The surface of Tsukamurella phosphoglycerate kinase that the binder covers is mixed in character. On one side, the end of a helix presents arginines and a tyrosine. On the other, strands and loops present acidic residues and histidines. The binder is a 71-residue miniprotein that lays two of its helices, helix 2 and helix 3, across this surface. All structures and outcomes described here were computed, and none was measured in an assay.

Target sequence, possibly one domain of the protein: MDTLILLRHGKSAYPDKVKDHDRPLAQRGIRQAGLAGKAIRRYGHVVDLVLCSTAERARATLEQAAVDAPVRFVPKLYGATGEQILKIVDAERGDAATVLVVGHDPGLAEAAQILDPTFTFAKFPTSAFAVVEDGHAELHIPR

Starting binder sequence: MMSAAQLKEEIARALAEARRLIEEREGRGEPVRRLENRARNFERRVEIVGEEIEPLQYLLRKARRFVESLQ

A model of the two together, with the target as the first chain:
């Protein structure tokens, strides 16, 4: 694996009587997710495998990002720590050169900090993604 | 300020240096397949990015970090 991309889901809505796992994206979150997908492509990334949390907001973020790659939905990504995220990536990646994880804070920031100790962001904005290559993590905020 | 053509030239120069360093590692008996794939992936990414300055500047930084990792 040469490239790990860590994408936080888009802005969520809070409808009455909906479990956290099933909360949908807000309209701003739908737009953000599309911009994140465009940014990933704009910087020339070719994703080989997606590992996506089963949470509705993560699945919807992936749908709107329109990433053209095989997808594995991984329940353990919901609420995963940074260490758990990296263990899941190691277990699932096979020969994939570029892996995209769609997940949640603070686990994504923790994972980036484990791979690059100089990475100082404690949390991602919604639909932000970190690119980790050659031991260096860089945060991208779609606009 | 560099043009897109100048940025592509600088990326190609960095990748030529990376390939030279990879050849030195191979000459020492080190496995190089992943490093060669990494260099080829940079070239593919440049083609995908096209003429946009900011993405090319980003790729140049990444290519230079790749060279540094080989030294």
């Amino acid at each position: 694996m040469d490239t790990l991309i860590l994408l936080r889901h888009g802005k969520s809505a809070y409808p009455d009587k909906v479990k956290d796992h099933d909360r949908p994206l807000a309209q701003r979150g739908i737009r953000q997710a599309g911009l994140a997908g465009k940014a990933i492509r704009r910087y020339g990334h070719v994703v080989d495998l997606v590992l996506c949390s089963t949470a509705e907001r993560a699945r919807a973020t992936l749908e709107q990002a329109a990433v053209d790659a095989p997808v594995r939905f991984v329940p353990k990504l919901y609420g995963a720590t940074g260490e758990q995220i990296l263990k899941i990536v190691d277990a699932e990646r096979g020969d994939a050169a570029t892996v995209l994880v769609v997940g949640h804070d603070p686990g994504l920031a923790e994972a980036a900090q484990i791979l690059d100790p100089t990475f100082t962001f404690a949390k991602f904005p919604t639909s932000a993604f970190a690119v980790v290559e050659d031991g260096h993590a860089e945060l991208h905020i779609p606009r | 300020m560099m043009s897109a053509a100048q940025l592509k030239e600088e990326i190609a120069r960095a990748l030529a240096e990376a390939r030279r360093l990879i050849e030195e590692r191979e000459g020492r008996g080190e496995p190089v397949r992943r490093l060669e794939n990494r260099a080829r992936n940079f070239e593919r990414r440049v083609e995908i990015v096209g003429e946009e300055i900011e993405p090319l500047q980003y790729l140049l930084r990444k290519a230079r970090r790749f060279v540094e990792s080989l030294q």

In the starting model, binder helix 2 reached the target's acidic side. R34 formed a salt bridge with target D2, R38 with E133 and D134, and R45 with E133, while I48 and V49 lay against G44 and Y43. The loop residue E52 and, at the start of helix 3, E54 both paired with target R42. Further along helix 3, P55 and Y58 covered Y43, R61 and K62 formed salt bridges with E138, K62 also paired with E133, and R65 hydrogen-bonded to H136. Each variant below carried one replacement in the best design found up to that point, called the running best.

### Variant 1: R61N

The first replacement was R61N, in helix 3 of the binder. R61 had formed a salt bridge with target E138.

Bottom line on R61N: predicted binding was about the same, and the running best stayed as it was. N61 made no steady contact with the target, so the salt bridge was gone, as was the packing of E52 on R42. In exchange, binder Y58 gained a hydrogen bond to E138. The small effect may mean that E138 was still well served, since K62 also kept its salt bridge there.

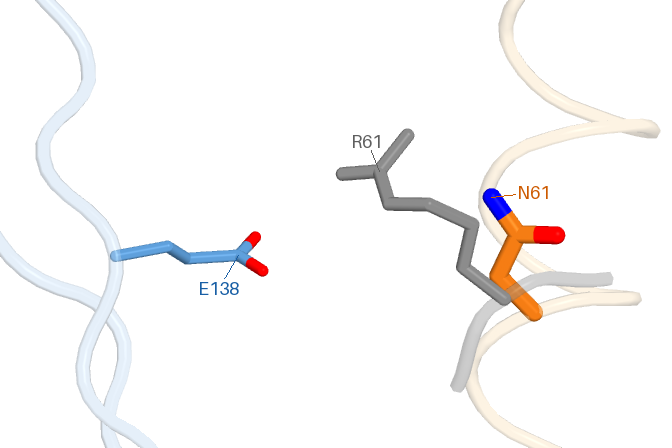
Close-up of R61N with target residue E138, showing the old side chain in gray, the new one in orange and the target in blue. These views use one predicted model apiece and draw its polar contacts as dashes; only those that persist from model to model count as bonds in the text.

### Variant 2: P55W

P55W exchanged a compact proline near the start of helix 3 for the largest aromatic side chain. P55 had packed against target R42 and Y43.

With P55W in place, the binder was predicted to underperform the running best by a wide margin, and the replacement was dropped. The model gave no trustworthy placement for W55, so its contacts cannot be described. Tryptophan's much greater bulk may have been too large for the space the proline had filled.

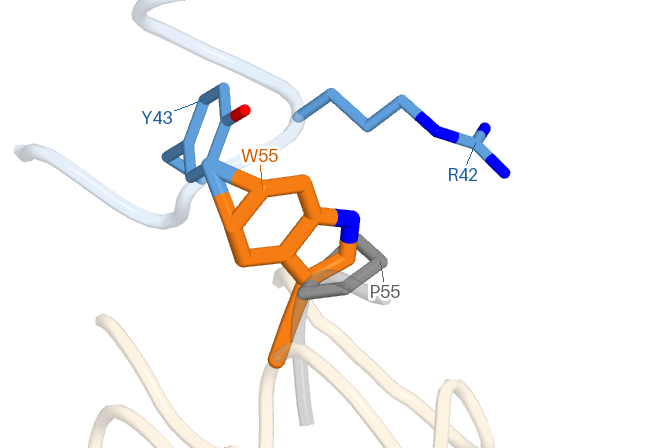
Close-up of P55W with target residues R42 and Y43.

### Variant 3: P55E

P55E placed an acidic side chain at the same position, where proline had packed on R42 and Y43.

The complex between the target and the P55E variant was predicted to bind less tightly than the running best, which was retained. E55 did pack on R42 and form a salt bridge with it, and binder R33 gained a salt bridge with target D95. R34 also came to rest on D2. Against this, E55 no longer packed on Y43, V49 lost its own contact with Y43, R38 lost its packing on D2, and E52 lost its packing on R42. As E52 and E54 already supplied negative charge to R42, a third acid there was probably worth less than the packing it displaced.

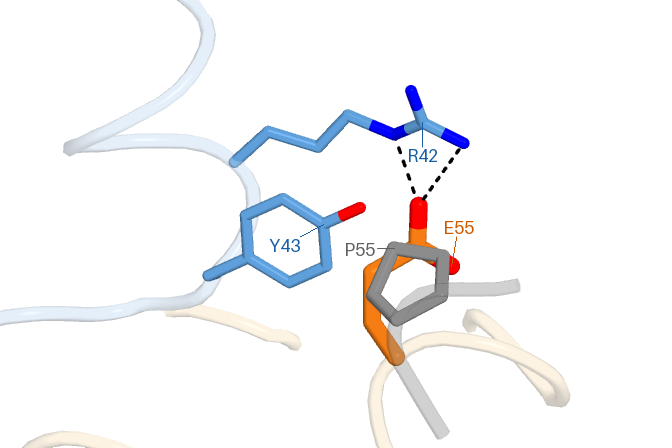
Close-up of P55E with target residues R42 and Y43.

### Variant 4: K62R

K62R kept the positive charge in the middle of helix 3 but changed the group carrying it. K62 had formed salt bridges with target E133 and E138.

When K62R was applied, contact with the target was expected to strengthen, and the replacement was carried forward into a new running best. R62 kept the salt bridge with E133, packed on that residue, and hydrogen-bonded to H136 and to the backbone of V131 and H136. The bridge to E138 was lost. Elsewhere, Y58 came to pack on H45, and R34 no longer sat close to the like-charged R93. Arginine's larger, flat charged group can form more hydrogen bonds than lysine's amine, which probably suited this mixture of acid, histidine and exposed backbone.

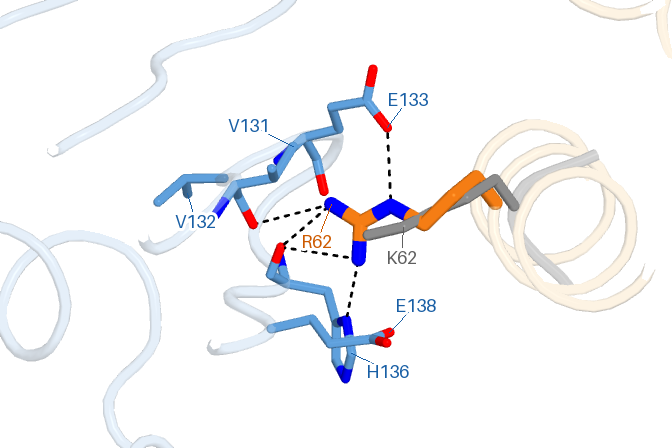
Close-up of K62R with target residues V131, V132, E133, H136 and E138.

### Variant 5: Y58H

Y58H replaced one aromatic residue of helix 3 with a smaller, more polar one. In the running best, Y58 packed on target Y43, H45, E138 and H140 and hydrogen-bonded to H45.

Bottom line on Y58H: poorer binding was predicted, and Y58 was kept. H58 still packed on Y43, E138 and H140, and it gained a hydrogen bond to E138, but both contacts with H45 disappeared. The hydrogen bond from E54 to Y43 was lost as well. The smaller ring probably covered less of the target than tyrosine had.

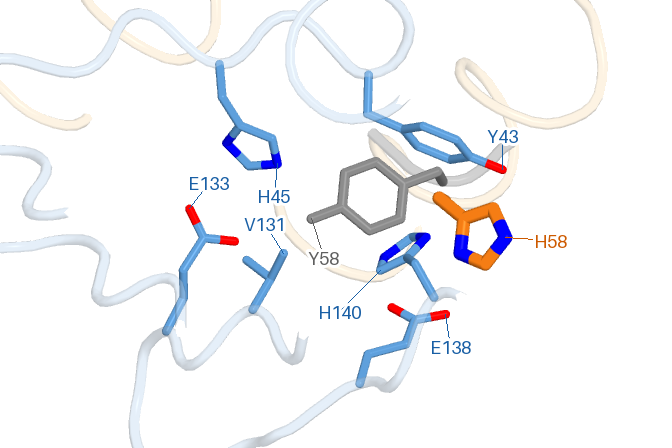
Close-up of Y58H with target residues Y43, H45, V131, E133, E138 and H140.

### Variant 6: F66W

F66W enlarged an aromatic side chain farther along helix 3. F66 had packed on target D134, a loop residue.

With F66W in place, the binder was predicted to outperform the running best, and W66 was carried forward alongside R62. The listed contact did not change, because W66 also packed on D134. The contacts therefore do not explain the gain, although tryptophan's larger surface may have filled the edge of the interface better.

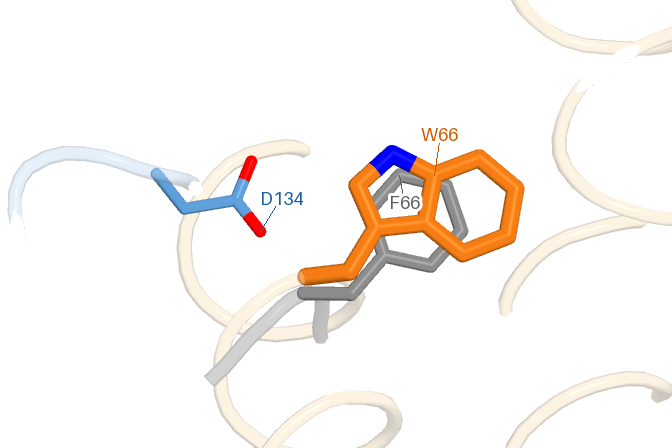
Close-up of F66W with target residue D134.

### Variant 7: V49I

V49I lengthened an aliphatic side chain in helix 2. V49 had packed on target Y43.

The complex between the target and the V49I variant was predicted to bind about as tightly as the running best, which was left unchanged. I49 packed on G44 as well as Y43. At the same time, E54 lost its hydrogen bond to Y43, and Y58 lost both its packing on H45 and its hydrogen bond to it. The slightly larger greasy surface may simply have offset those polar losses.

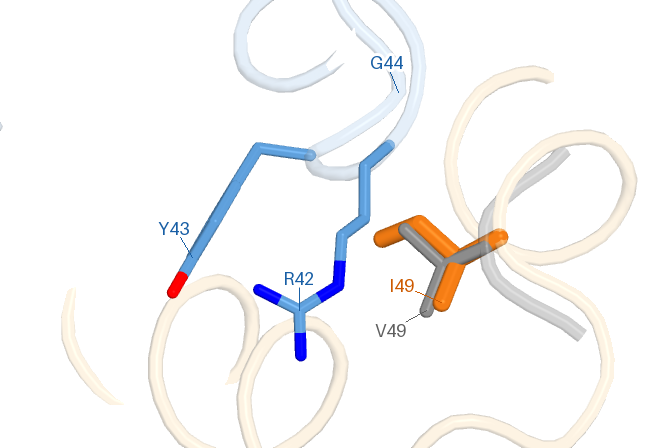
Close-up of V49I with target residues R42, Y43 and G44.

### Variant 8: I53L

I53L exchanged two aliphatic side chains of equal size at the start of helix 3. I53 had made no steady contact with the target.

When I53L was applied, contact with the target was expected to persist essentially unchanged, and I53 stayed. L53 made no steady contact either, and the only listed loss was the hydrogen bond between Y58 and H45. A conservative exchange away from the target would be expected to matter little.

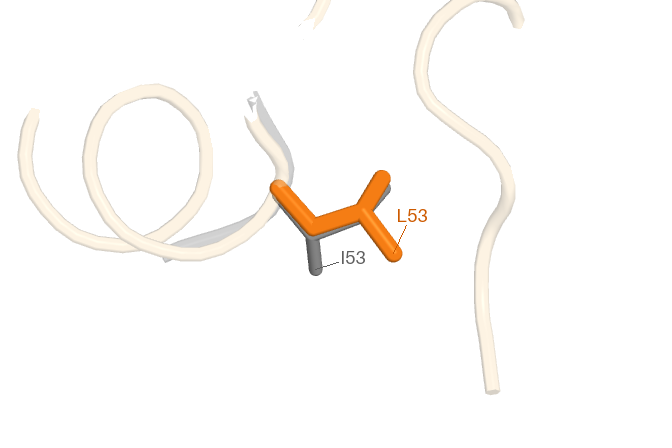
Close-up of I53L, with no target residue near enough to be drawn.

### Variant 9: R62G

R62G removed the whole side chain at position 62. R62 had packed on target E133 and H136, formed a salt bridge with E133, and hydrogen-bonded to H136 and its backbone.

Bottom line on R62G: poorer binding was predicted, and R62 was kept. G62 made no steady contact with the target. W66 also lost its packing on D134, and R34 returned to the neighborhood of R93, a like charge. The loss of a positive side chain facing E133 is the likeliest reason, though glycine's tendency to loosen helices may have contributed.

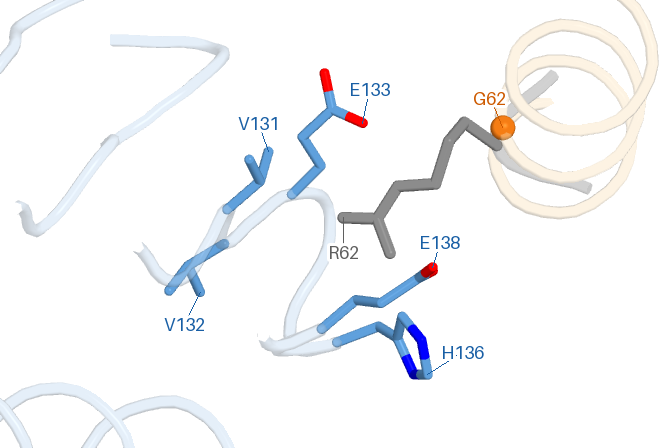
Close-up of R62G with target residues V131, V132, E133, H136 and E138.

### Variant 10: L59N

L59N put a polar amide in place of a greasy side chain in helix 3. L59 had only grazed target Y43.

With L59N in place, the binder was predicted to outperform the running best, and N59 was carried forward with R62 and W66. The side chain of N59 formed a hydrogen bond with the backbone of Y43. A polar group beside exposed backbone was probably a better match than a leucine that had little to pack against.

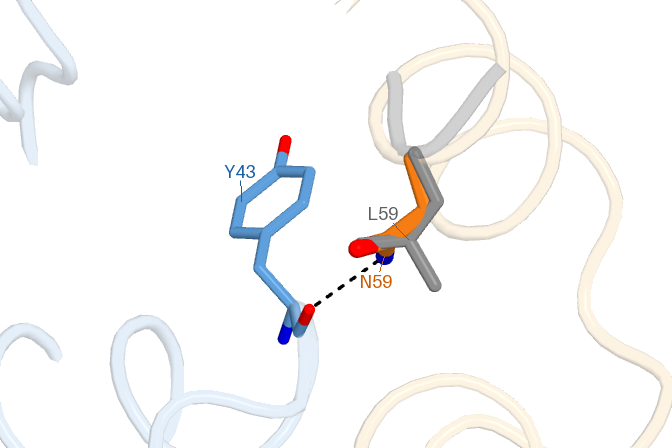
Close-up of L59N with target residue Y43.

### Variant 11: N59D

N59D changed the new amide to an acid of nearly the same size and shape. N59 had hydrogen-bonded to the backbone of Y43.

The complex between the target and the N59D variant was predicted to bind far less tightly than the running best, so N59 remained. D59 came near Y43 without holding it. Losses extended into helix 2, where R45 gave up its salt bridge with E133, I48 its packing on G44, and V49 its packing on Y43. R65 gained a contact with D134. Since size hardly changed, the negative charge probably made the difference.

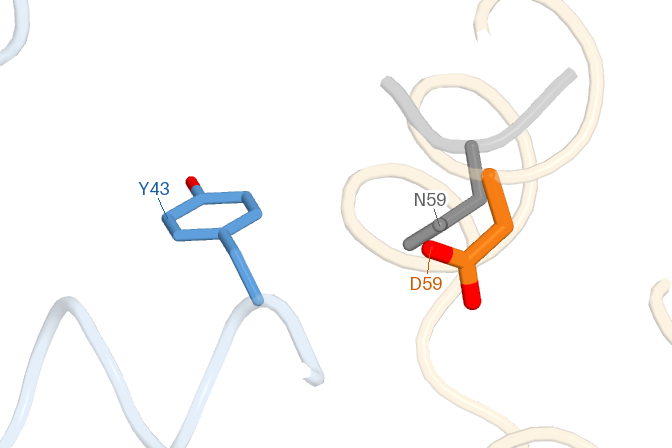
Close-up of N59D with target residue Y43.

### Variant 12: R38L

R38L replaced a charged side chain of helix 2 with a greasy one. R38 had packed on target D2 and formed a salt bridge with D134.

When R38L was applied, contact with the target was expected to weaken greatly, and R38 was kept. L38 still packed on D2 but could form no salt bridge. New hydrogen bonds from R45 to T3 and from S69 to D134 did not make up for it. Leucine offers nothing to balance the acidic charge in this region, which probably explains much of the loss.

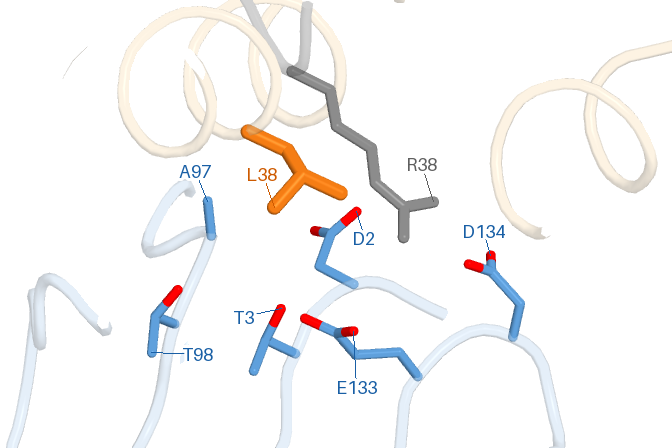
Close-up of R38L with target residues D2, T3, A97, T98, E133 and D134.

### Variant 13: P55E

P55E was modelled again, now in a binder carrying R62, W66 and N59. P55 still packed on target R42 and Y43.

Bottom line on P55E in this setting: much poorer binding was predicted, and P55 stayed. This time the model did not place E55 reliably, so no contacts can be offered as an explanation. The direction agreed with the earlier P55E result, and the predicted penalty was larger.

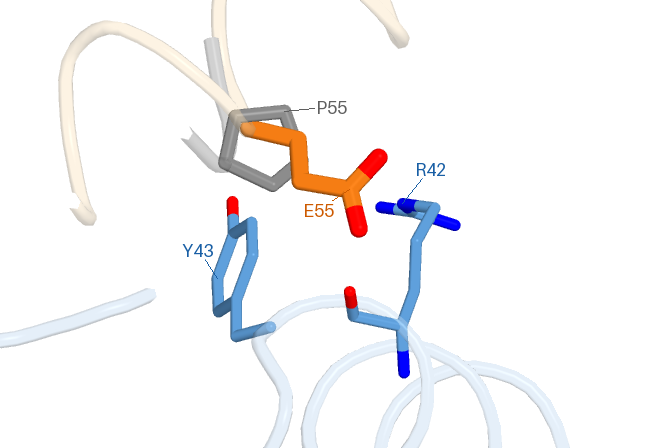
Close-up of P55E in the later running best, with target residues R42 and Y43.

### Variant 14: W66P

W66P introduced a proline well inside helix 3. W66 had packed on target D134.

With W66P in place, the binder was predicted to underperform the running best by a large margin, and W66 was retained. P66 made no steady contact. R38 and L70 now packed on D134 and R62 formed a salt bridge with E138, but R38 left D2 and R62 lost its hydrogen bond to the backbone of H136. Proline disrupts the interior of helices, so the damage probably went beyond the loss of one aromatic contact.

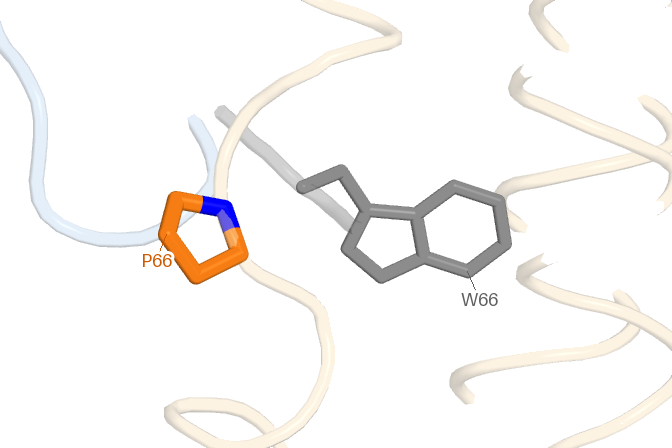
Close-up of W66P, with the old binder laid onto the new pose and no target residue near enough to be drawn.

### Variant 15: R62K

R62K restored the original lysine, now alongside W66 and N59. R62 had packed on target E133, formed a salt bridge with it, and hydrogen-bonded to the backbone of V131 and H136.

The complex between the target and the R62K variant was predicted to bind about as tightly as the running best, and R62 was kept. K62 formed salt bridges with both E133 and E138 but lost the hydrogen bonds to backbone. The second salt bridge may have compensated for them. Arginine's earlier advantage over lysine therefore did not reappear in this setting.

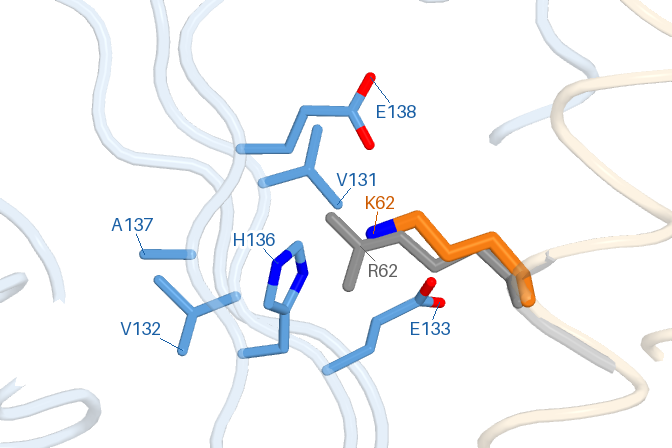
Close-up of R62K with target residues V131, V132, E133, H136, A137 and E138.

### Variant 16: R62D

R62D reversed the charge at the same position, where R62 had made the contacts just described.

When R62D was applied, contact with the target was expected to weaken severely, and R62 stayed. D62 sat close to E133 and D134, both of the same charge. E52 lost its packing on R42, Y58 its hydrogen bond to H45, and W66 its packing on D134. Repulsion between acids is the likely reason.

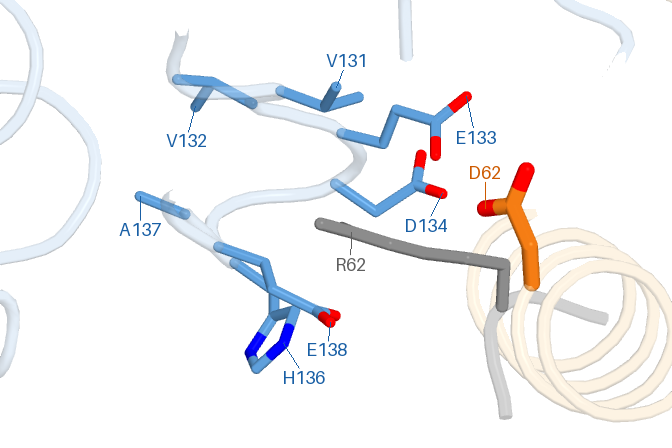
Close-up of R62D with target residues V131, V132, E133, D134, H136, A137 and E138.

### Variant 17: Y58R

Y58R replaced the central tyrosine of helix 3 with a long, positively charged side chain. Y58 had packed on target Y43, H45, E138 and H140 and hydrogen-bonded to H45.

Bottom line on Y58R: poorer binding was predicted, and Y58 was kept. R58 packed on Y43 and H140 and formed a salt bridge with E138, but its contacts with H45 were gone. R33 and N37 gained contacts with D95, whereas E54 lost its salt bridge with R42, R61 its salt bridge with E138, and R62 its hydrogen bond to the backbone of V131. The new charge probably duplicated what R61 already supplied, at the cost of aromatic surface.

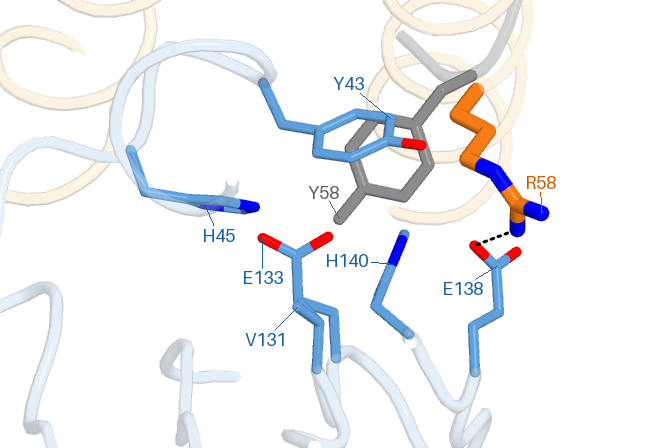
Close-up of Y58R with target residues Y43, H45, V131, E133, E138 and H140.

### The final design

The best design overall was the running best reached with L59N, which carried K62R, F66W and L59N together. It was predicted to bind far better than the starting binder, and its interface was modelled with confidence.

Final binder sequence: MMSAAQLKEEIARALAEARRLIEEREGRGEPVRRLENRARNFERRVEIVGEEIEPLQYNLRRARRWVESLQ

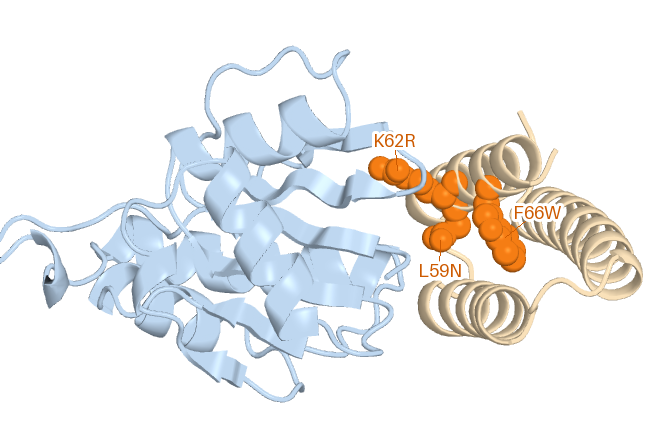
The whole final complex, with the target in pale blue, the binder in pale orange and the side chains that differ from the start as orange spheres.

### What this target wants from a binder

The predictions favor a binder whose charges mirror those of the target. Facing the acidic side, around D2, E133, D134 and E138, they favor positive side chains. R38 mattered greatly when tested against leucine. Position 62 needed a positive charge, since glycine was worse and aspartate far worse. Arginine was preferred to lysine there in the first setting, but the two were level later. Not every charge counted equally, as R61 could become asparagine with little predicted change.

Around Y43, the predictions favor close packing and neutral polarity. P55 was better than either tryptophan or glutamate, and Y58 better than histidine or arginine, even though several of those replacements made new polar contacts. At position 59, asparagine, which can bond to the backbone of Y43, was preferred to leucine and strongly preferred to aspartate. Positions 49 and 53 tolerated a change between similar aliphatic side chains. Beside D134, position 66 favored a broad aromatic, with tryptophan ahead of phenylalanine for reasons the contacts leave open.

The things to avoid are acids at positions 55, 59 and 62, proline within helix 3 at position 66, and the exchange of well-packed surface for one extra salt bridge. E52 and E54, which pair with R42 in the final model, were never varied, so their importance remains an inference from the contacts alone.